Student: The target is the pEK499-p136 HEPN domain-containing protein from Vibrio: MDSEGMEALAVSKSNVSTIVWATLCLEQKMERVLTDFFFGKFCGFDPKRHLFEKELLESSAMQFSFKKKLVQKVCVEHQGLSGKKSSKLQGALKRVMEVRNAFAHGQMTLDAKDGVVLNFYSGEHKKFRLNEKFWLNVEADFQTAEELLSEIIT

The starting nanobody, numbered sequentially along its chain, is: QVQLVETGGGLVQPGGSLRLSCTASGFTFSYYAMNWVRQAPGKGLEWLSSIGLNNTSTTYADSVKGRFTISRDNAKNTLYLQMNSLQPDDTAVYFCARSYGLYQYGLIDYWGQGTQVTVSS

The predicted pose of the binder on its target:
């Protein structure tokens, strides 16, 4: 196992923890979009908003994918983003979720032919090659989602 | 052996501009997010800016947004900070820092020696 392969494996392992944190931050931004839509931006305590946040948004029954879908309806129906930007946000959020899920259930290996590989099951056996292009694409998707959600939040 | 060497500091008048460089060696530069951090005299460390694996993923502290621009040249293993509209309270030692982890959420694991920037009449 050469030193470049070991460096790539170490970097890939450290990036997993940042994927988890970045996904949680995106989820919190989606929650803010939803609470602002239903309750308006506020300048005081609102018990209905507090209950919505604590019992619905933070519940295990309201998952990332459901929040993503609801944000889409908010943007389309109430013009939070243009249709083109809304589609771009949805694509980025979908890919972020897929990557996060692959890391949650997959196993990293260092393969002589393919370098660092994430092996996982999603209906069938799949793999991602965790090369520079892969990480650039992941980074771009997080950046896109963060920027577009922040544009909605104002 | 990981090395980060900052250059380009110096004395500049208020309203002036300065470009800092950080030359990296001993690691694969394109694998790591990079950061600029400063420490004013008698103060703690202040994070200024982070850049991802290329020039499209950047973020800035509110105190420098619009005045400072982070960039990188992966072919030259070099990180840059363009600083415009400098004010006396920008006086500090400026550090280049590598983070492991992706995006702005990584932890800084290696620092340069720093370069002094002084903004004074």
């Amino acid at each position: 196992m050469d030193s470049e392969g070991m460096e790539a494996l170490a970097v890939s392992k450290s990036n997993v923890s940042t994927i988890v944190w970045a996904t949680l931050c995106l989820e919190q931004k989606m929650e803010r979009v939803l609470t602002d839509f239903f309750f308006g931006k506020f300048c005081g305590f609102d018990p209905k908003r507090h209950l919505f946040e604590k019992e619905l948004l933070e519940s295990s029954a309201m998952q990332f994918s459901f929040k993503k879908k609801l944000v889409q309806k908010v943007c389309v129906e109430h013009q939070g983003l243009s249709g083109k930007k809304s589609s771009k946000l949805q694509g980025a959020l979908k890919r972020v979720m897929e990557v996060r899920n692959a890391f949650a259930h997959g196993q990293m290996t260092l393969d002589a032919k393919d370098g660092v590989v994430l092996n996982f099951y999603s209906g069938e056996h799949k793999k991602f090659r965790l090369n520079e292009k892969f990480w650039l694409n992941v980074e771009a998707d997080f950046q896109t989602a963060e920027e577009l959600l922040s544009e909605i939040i104002t | 052996q990981v090395q980060l060497v900052e250059t380009g500091g110096g004395l500049v008048q208020p309203g002036g501009s300065l470009r800092l460089s950080c030359t990296a060696s001993g690691f694969t530069f394109s694998y790591y997010a990079m950061n600029w951090v400063r420490q004013a005299p008698g103060k703690g460390l202040e994070w200024l800016s982070s850049i991802g694996l290329n020039n499209t993923s950047t973020t800035y502290a509110d105190s420098v947004k619009g005045r400072f621009t982070i960039s990188r040249d992966n072919a030259k293993n070099t990180l840059y900070l363009q600083m415009n509209s400098l004010q006396p309270d920008d006086t500090a030692v400026y550090f280049c820092a590598r983070s492991y982890g992706l995006y702005q959420y990584g932890l800084i694991d290696y620092w340069g020696q720093g370069t002094q920037v002084t903004v004074s009449s």

Tutor: Every structure and effect described here comes from computational prediction, not measurement.

Student: Does G52N reduce the binder's affinity for the target?

Tutor: Yes, predicted affinity falls sharply. Gly52 in CDR2 only grazes the target's Glu139, and the mutant cannot be placed reliably. There may be little room for a side chain here.

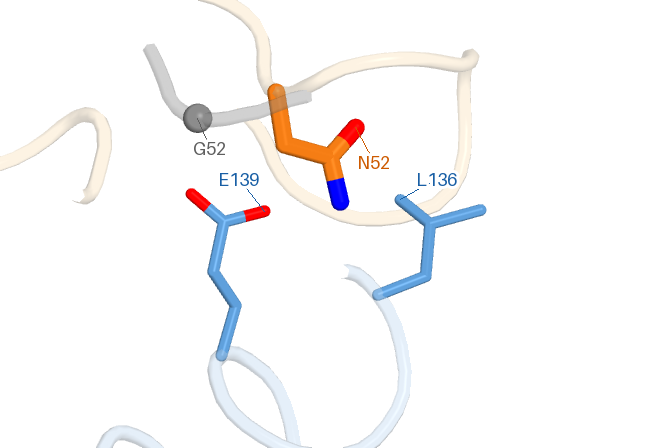
G52N near target Leu136 and Glu139, with the old residue gray, the new one orange and the target's residues blue. Dashes in these pictures mark polar contacts in a single prediction; the description keeps to bonds found in a majority of the models.

Student: Could S57R/Y105V give the binder a tighter hold?

Tutor: No, the modelled hold is far looser. Ser57 in CDR2 rests against the target's Glu139, and Tyr105 in CDR3 against its Ala22 and Cys25. The mutant has no dependable pose, and neither mutation can be blamed alone.

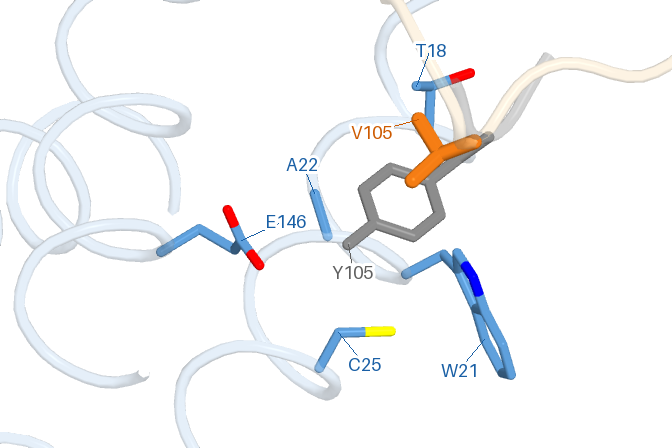
Y105V near target Trp21, Ala22 and Cys25.

Student: Is binding enhanced by L102Y?

Tutor: No, predicted binding is greatly diminished. Leu102 in CDR3 lies against the target's Glu139, whereas tyrosine leaves the binder's placement uncertain. A rigid aromatic ring may fit poorly there.

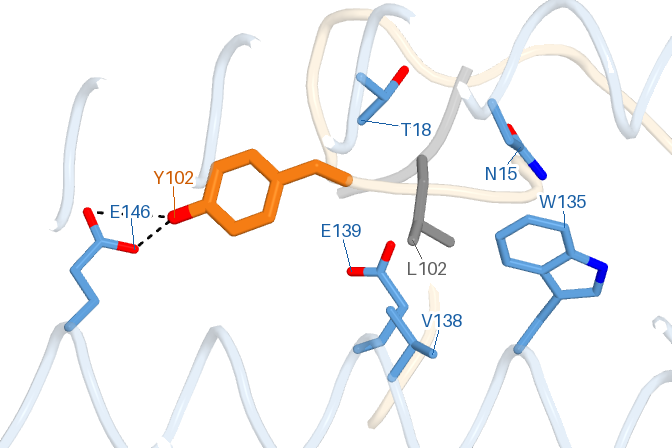
L102Y among target Asn15, Thr18, Trp135 and Glu139.

Student: Is Y100N likely to make the binder stickier?

Tutor: Yes, it is predicted to be stickier, and becomes the current lead. Tyr100 in CDR3 presses on the target's Ser14, which asparagine merely brushes, while the binder's Tyr103 gains contact with target Glu139. A smaller side chain may let the loop settle better.

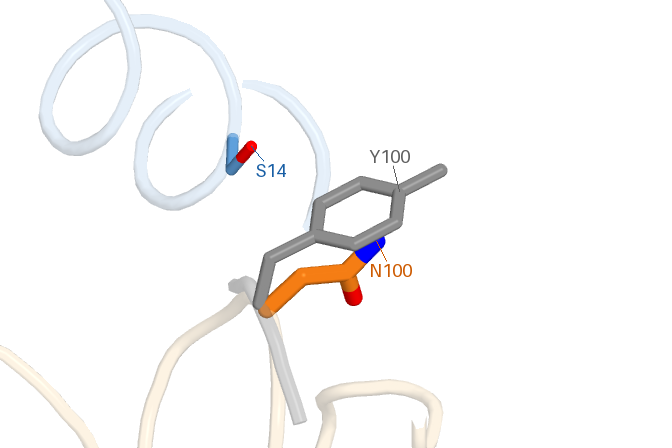
Y100N beside target Ser14.

Student: Is G52A an upgrade?

Tutor: No, a predicted downgrade. Alanine skims the target's Glu139 just as glycine does, so the contacts don't explain it. With asparagine faring poorly too, this position may need glycine's small size or backbone freedom.

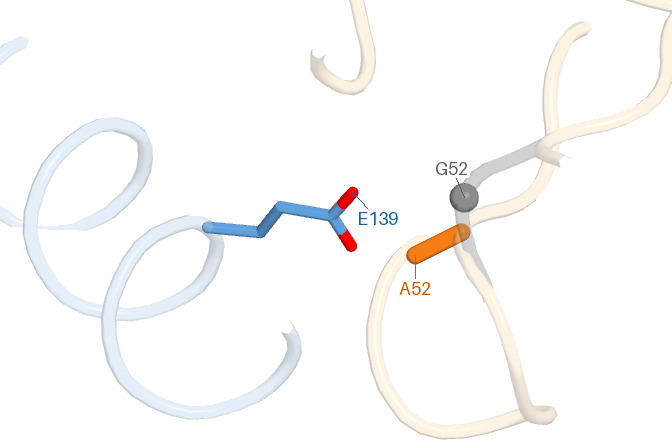
G52A beside target Glu139.

Student: Is F27H an improvement over the current lead?

Tutor: No, it is predicted to be on par, so Phe27 stays. Either ring at this CDR1 position hardly reaches the target's Glu7. The binder's Thr28, Ser30 and Tyr31 pick up contacts with target Glu132, without evident benefit.

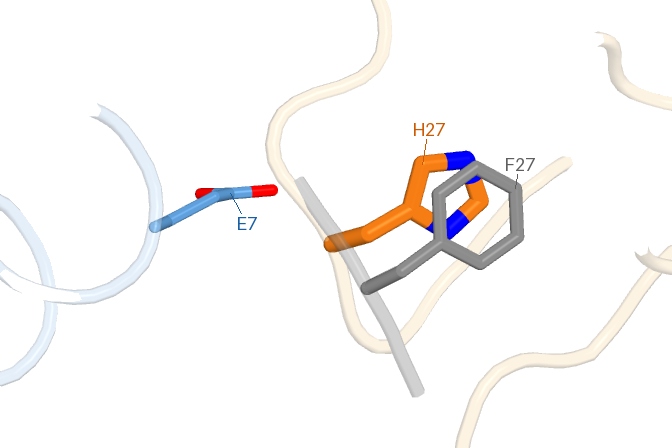
F27H beside target Glu7.

Student: Does L53K reduce affinity?

Tutor: Yes, computed affinity drops steeply. Leu53 in CDR2 nestles against the target's Trp135 and Leu136, and its backbone hydrogen-bonds to Glu139. Lysine yields no trustworthy pose, plausibly because its charge suits that hydrophobic patch poorly.

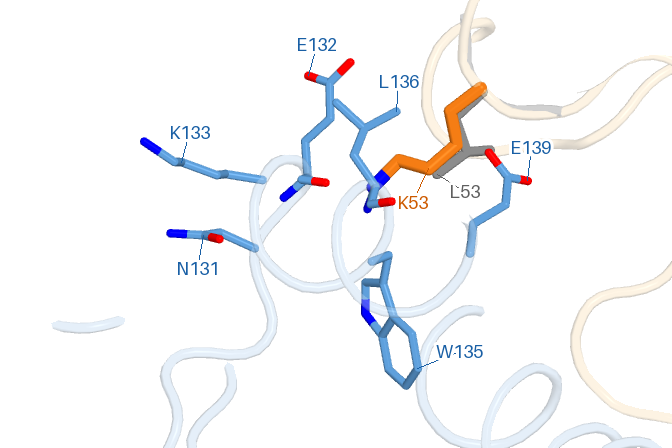
L53K laid onto the earlier design's pose, near target Trp135, Leu136 and Glu139.

Student: Could Y103F/Y105F tighten the hold?

Tutor: No, a looser hold is expected. Both CDR3 rings lose their hydroxyls. Residue 103 spreads from the target's Glu139 onto residues including Ile19, Trp135 and Val138, while residue 105 keeps target Thr18 and Ala22 but loses Cys25. The binder's Asn54 also leaves target Leu136, and its Leu102 loses a backbone hydrogen bond to Thr18. Those losses may outweigh the new packing.

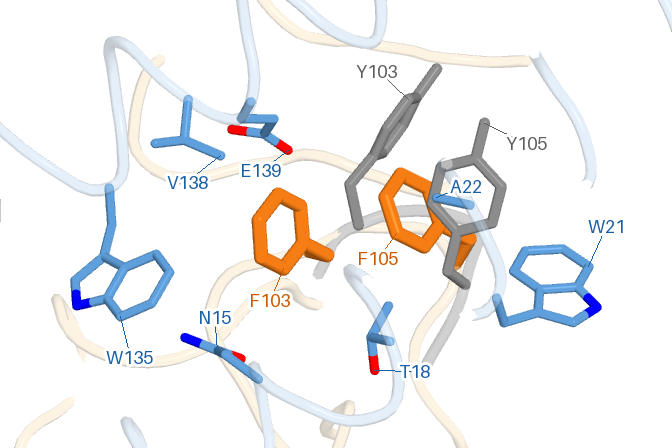
Y103F/Y105F among target Thr18, Ala22, Trp135 and Glu139.

Student: Does Y31W/N100Y enhance binding?

Tutor: No, modelled binding is diminished. Trp31 in CDR1 keeps tyrosine's contacts with the target's Glu7, Ala8 and Val11 and adds Glu4. Tyr100 leans on target Ser14 again, and the binder's Leu102 loses target Trp135. Undoing Y100N could explain the decline, so tryptophan's own effect is unclear.

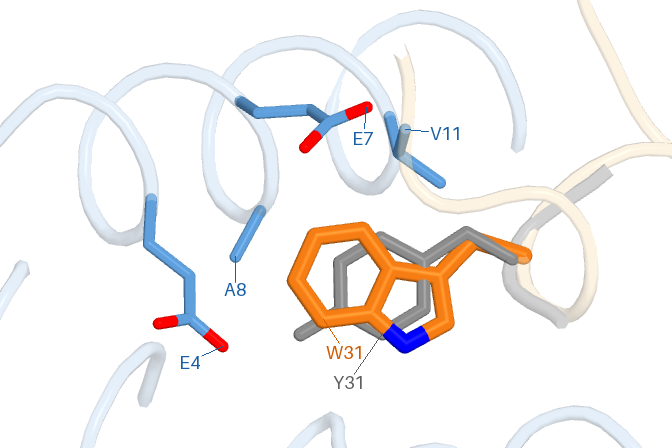
Y31W near target Glu4, Glu7, Ala8 and Val11.

Student: Is L102M likely to make the binder stickier?

Tutor: Yes, stickier by prediction, and it joins Y100N in the current lead. Methionine keeps the backbone hydrogen bond to the target's Asn15 and the packing against Asn15, Trp135 and Val138. It gives up Phe142 and a backbone bond to Thr18, but lies against Thr18 and Glu139. Its flexible, unbranched chain may fit these helices better. Elsewhere, CDR1 gains contacts with target Asn131 and Glu132, while the binder's Asn54, Tyr103 and Tyr105 shed some packing.

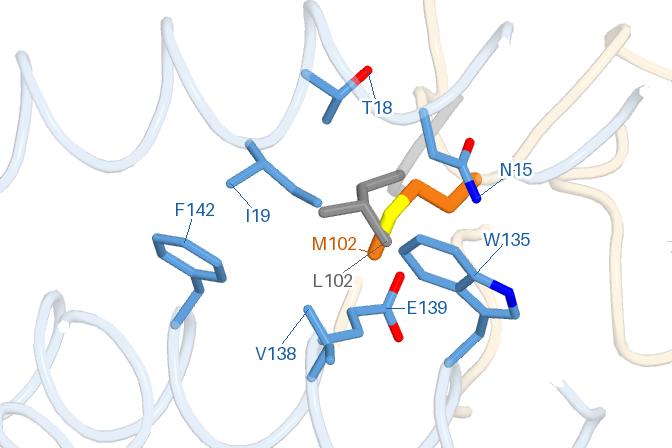
L102M among target Asn15, Thr18, Trp135, Val138 and Glu139.

Student: Would L53F be an upgrade?

Tutor: No, a large predicted downgrade. Phenylalanine still meets the target's Trp135 and Leu136, but loses leucine's packing and backbone hydrogen bond with Glu139. The binder shifts, its Tyr103 reaching target Asn15 and Trp135 as CDR1 loses its new contacts. The ring is probably the wrong shape for this spot.

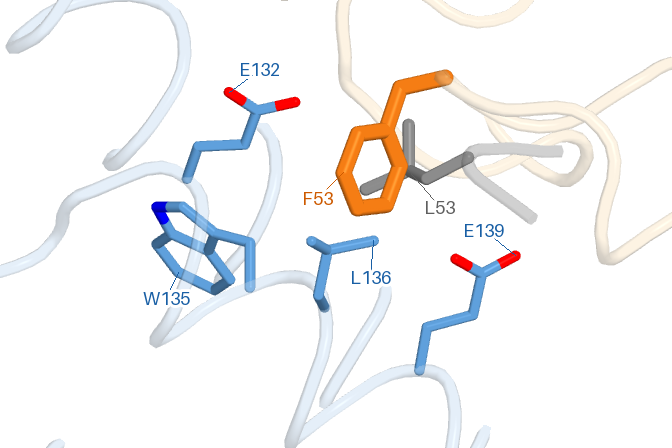
L53F near target Trp135, Leu136 and Glu139.

Student: Does S30T/Y103S improve on the current lead?

Tutor: Yes, it is a predicted improvement, and both mutations carry forward. Thr30 in CDR1 keeps serine's hydrogen bond to the target's Glu132 and adds packing against Glu132 and Leu136, plausibly through its extra methyl group. Ser103 touches target Thr18, as tyrosine does. Either mutation, or both, could be responsible.

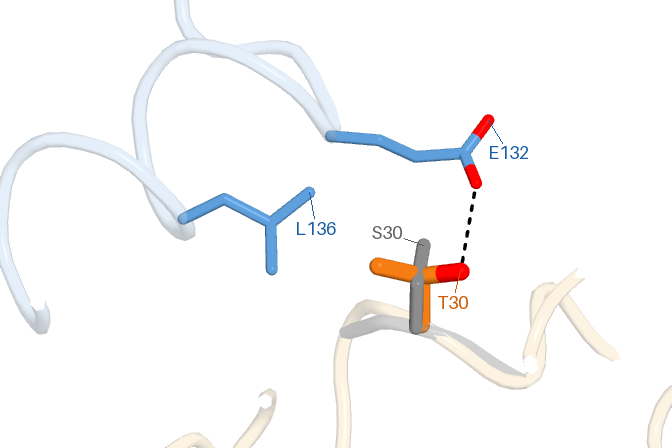
S30T beside target Glu132 and Leu136.

Student: Does S57T lower affinity?

Tutor: No, predicted affinity stays about the same, and Ser57 remains. Serine scarcely meets the target's Glu139 and Gln143, whereas threonine sits against both and hydrogen-bonds to Glu139. The contacts don't explain why this brings no gain.

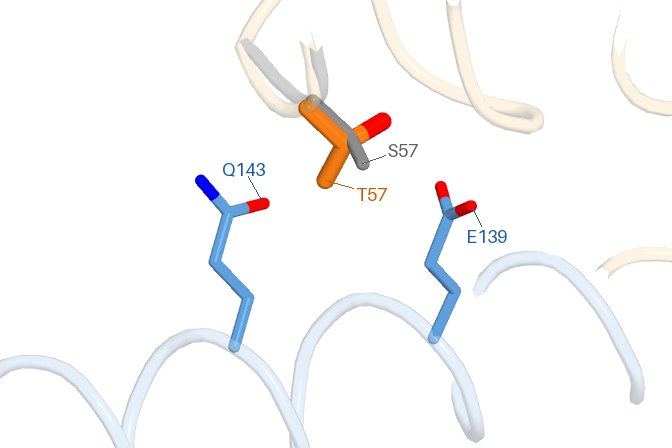
S57T beside target Glu139 and Gln143.

Student: Could Y32P give a tighter hold?

Tutor: No, the computed hold is much looser. Tyr32 in CDR1 hydrogen-bonds to the target's Glu7 and rests on Glu7 and Val11. No reliable pose emerges with proline, which lacks the aromatic ring and hydroxyl and may also distort the loop.

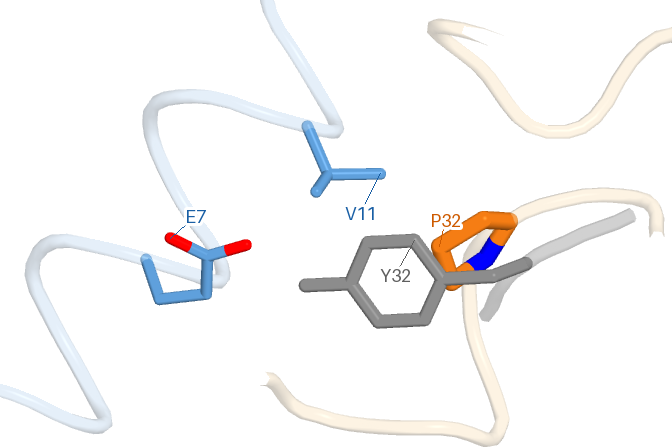
Y32P near target Glu7 and Val11.

Student: Is binding enhanced by T56S?

Tutor: No, predicted binding is essentially unaltered, so Thr56 stays in CDR2. Serine keeps the backbone hydrogen bond to the target's Gln143 but loses the side-chain one, suggesting that the latter matters little.

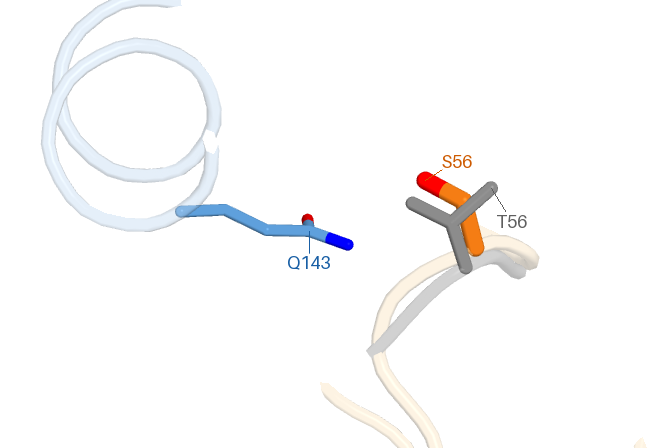
T56S beside target Gln143.

Student: Is Y31D likely to make the binder stickier?

Tutor: No, it is expected to be far less sticky. Tyr31 bridges the target's Glu7, Ala8 and Val11 and its Asn131, Glu132 and Trp135. The mutant's placement is uncertain, but aspartate removes that broad ring and probably repels the glutamates.

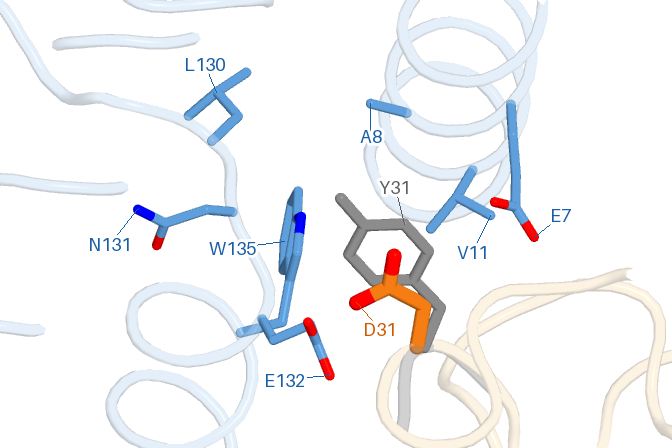
Y31D laid onto the earlier design's pose, near target Glu7, Val11, Glu132 and Trp135.

Student: Is L53M/M102L an upgrade?

Tutor: No, a severe downgrade in the prediction. Met53 keeps the target's Trp135 but loses Leu136 and Glu139. Leu102 trades target Asn15 and Trp135 for Ile19, Val138 and Phe142. The binder moves, gaining hydrogen bonds to target Gln143 and Ser14 while its Thr28 and Thr30 leave Glu132. Reversing L102M probably contributes, so the share due to L53M is unknown.

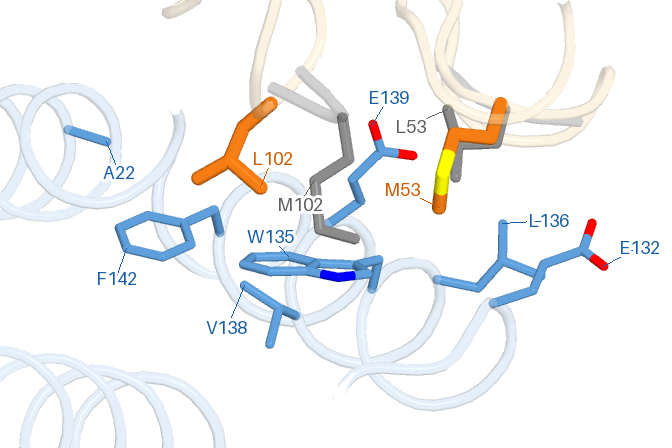
L53M/M102L with the old binder laid onto the new pose, near target Trp135, Leu136, Glu139 and Phe142.

Student: Is Y32L/N100Y an improvement over the current lead?

Tutor: No, it is predicted to be a big step backward, with no convincing pose. Leucine cannot supply Tyr32's hydrogen bond to the target's Glu7. Asn100, whose backbone now bonds to target Ser14, reverts to the less favored tyrosine. Both mutations may hurt.

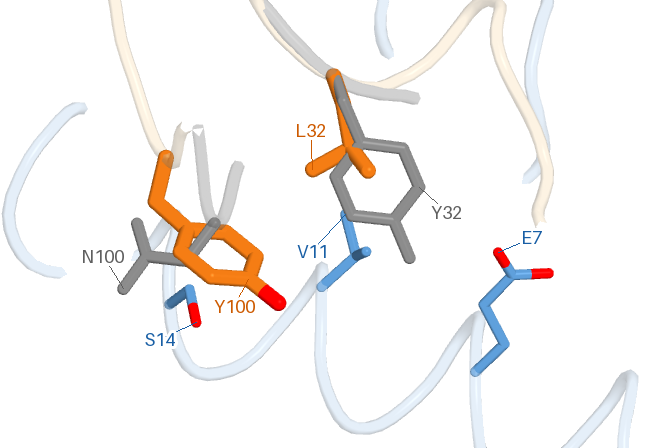
Y32L/N100Y laid onto the earlier design's pose, near target Glu7, Val11 and Ser14.

Student: Which design comes out best overall?

Tutor: The S30T/Y100N/L102M/Y103S mutant, which has a confidently modelled interface and is predicted to bind far better than the start: QVQLVETGGGLVQPGGSLRLSCTASGFTFTYYAMNWVRQAPGKGLEWLSSIGLNNTSTTYADSVKGRFTISRDNAKNTLYLQMNSLQPDDTAVYFCARSNGMSQYGLIDYWGQGTQVTVSS

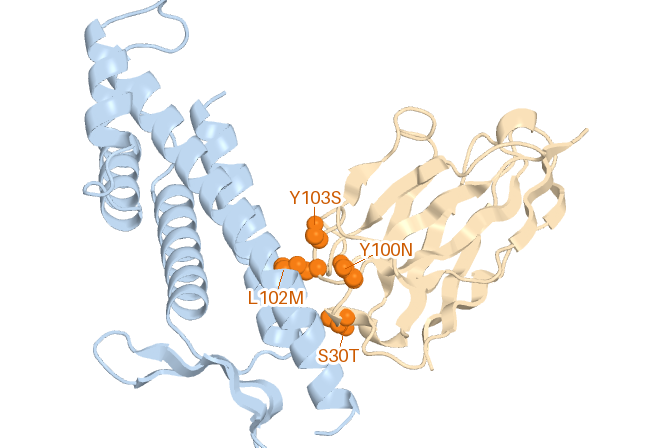
The whole final complex, with the target pale blue, the binder pale orange and the side chains that differ from the start as orange spheres.

Student: So what does this target want from a binder?

Tutor: The predictions favor snug, uncharged side chains against its helices. In CDR1, that means Tyr31 spanning the target's Val11 and Trp135, with hydroxyls for its glutamates: Thr28 and Tyr32 for Glu7, and Thr30 for Glu132. In CDR2, they favor glycine at 52 and leucine at 53, the latter covering target Trp135 and Leu136, while the binder's Asn54 and Thr56 hydrogen-bond to Glu139 and Gln143. In CDR3, they prefer compact asparagine at 100 and flexible methionine at 102, which lies between target Asn15, Thr18 and Trp135. The binder's Thr30 and Ser103 are supported only as a pair.

They argue against adding a side chain at 52, putting aromatic rings at 53 or 102, using lysine at 53 or aspartate at 31, and replacing Tyr32. Conservative swaps at 27, 56 and 57 make little difference, and extra contacts alone do not ensure better predicted binding.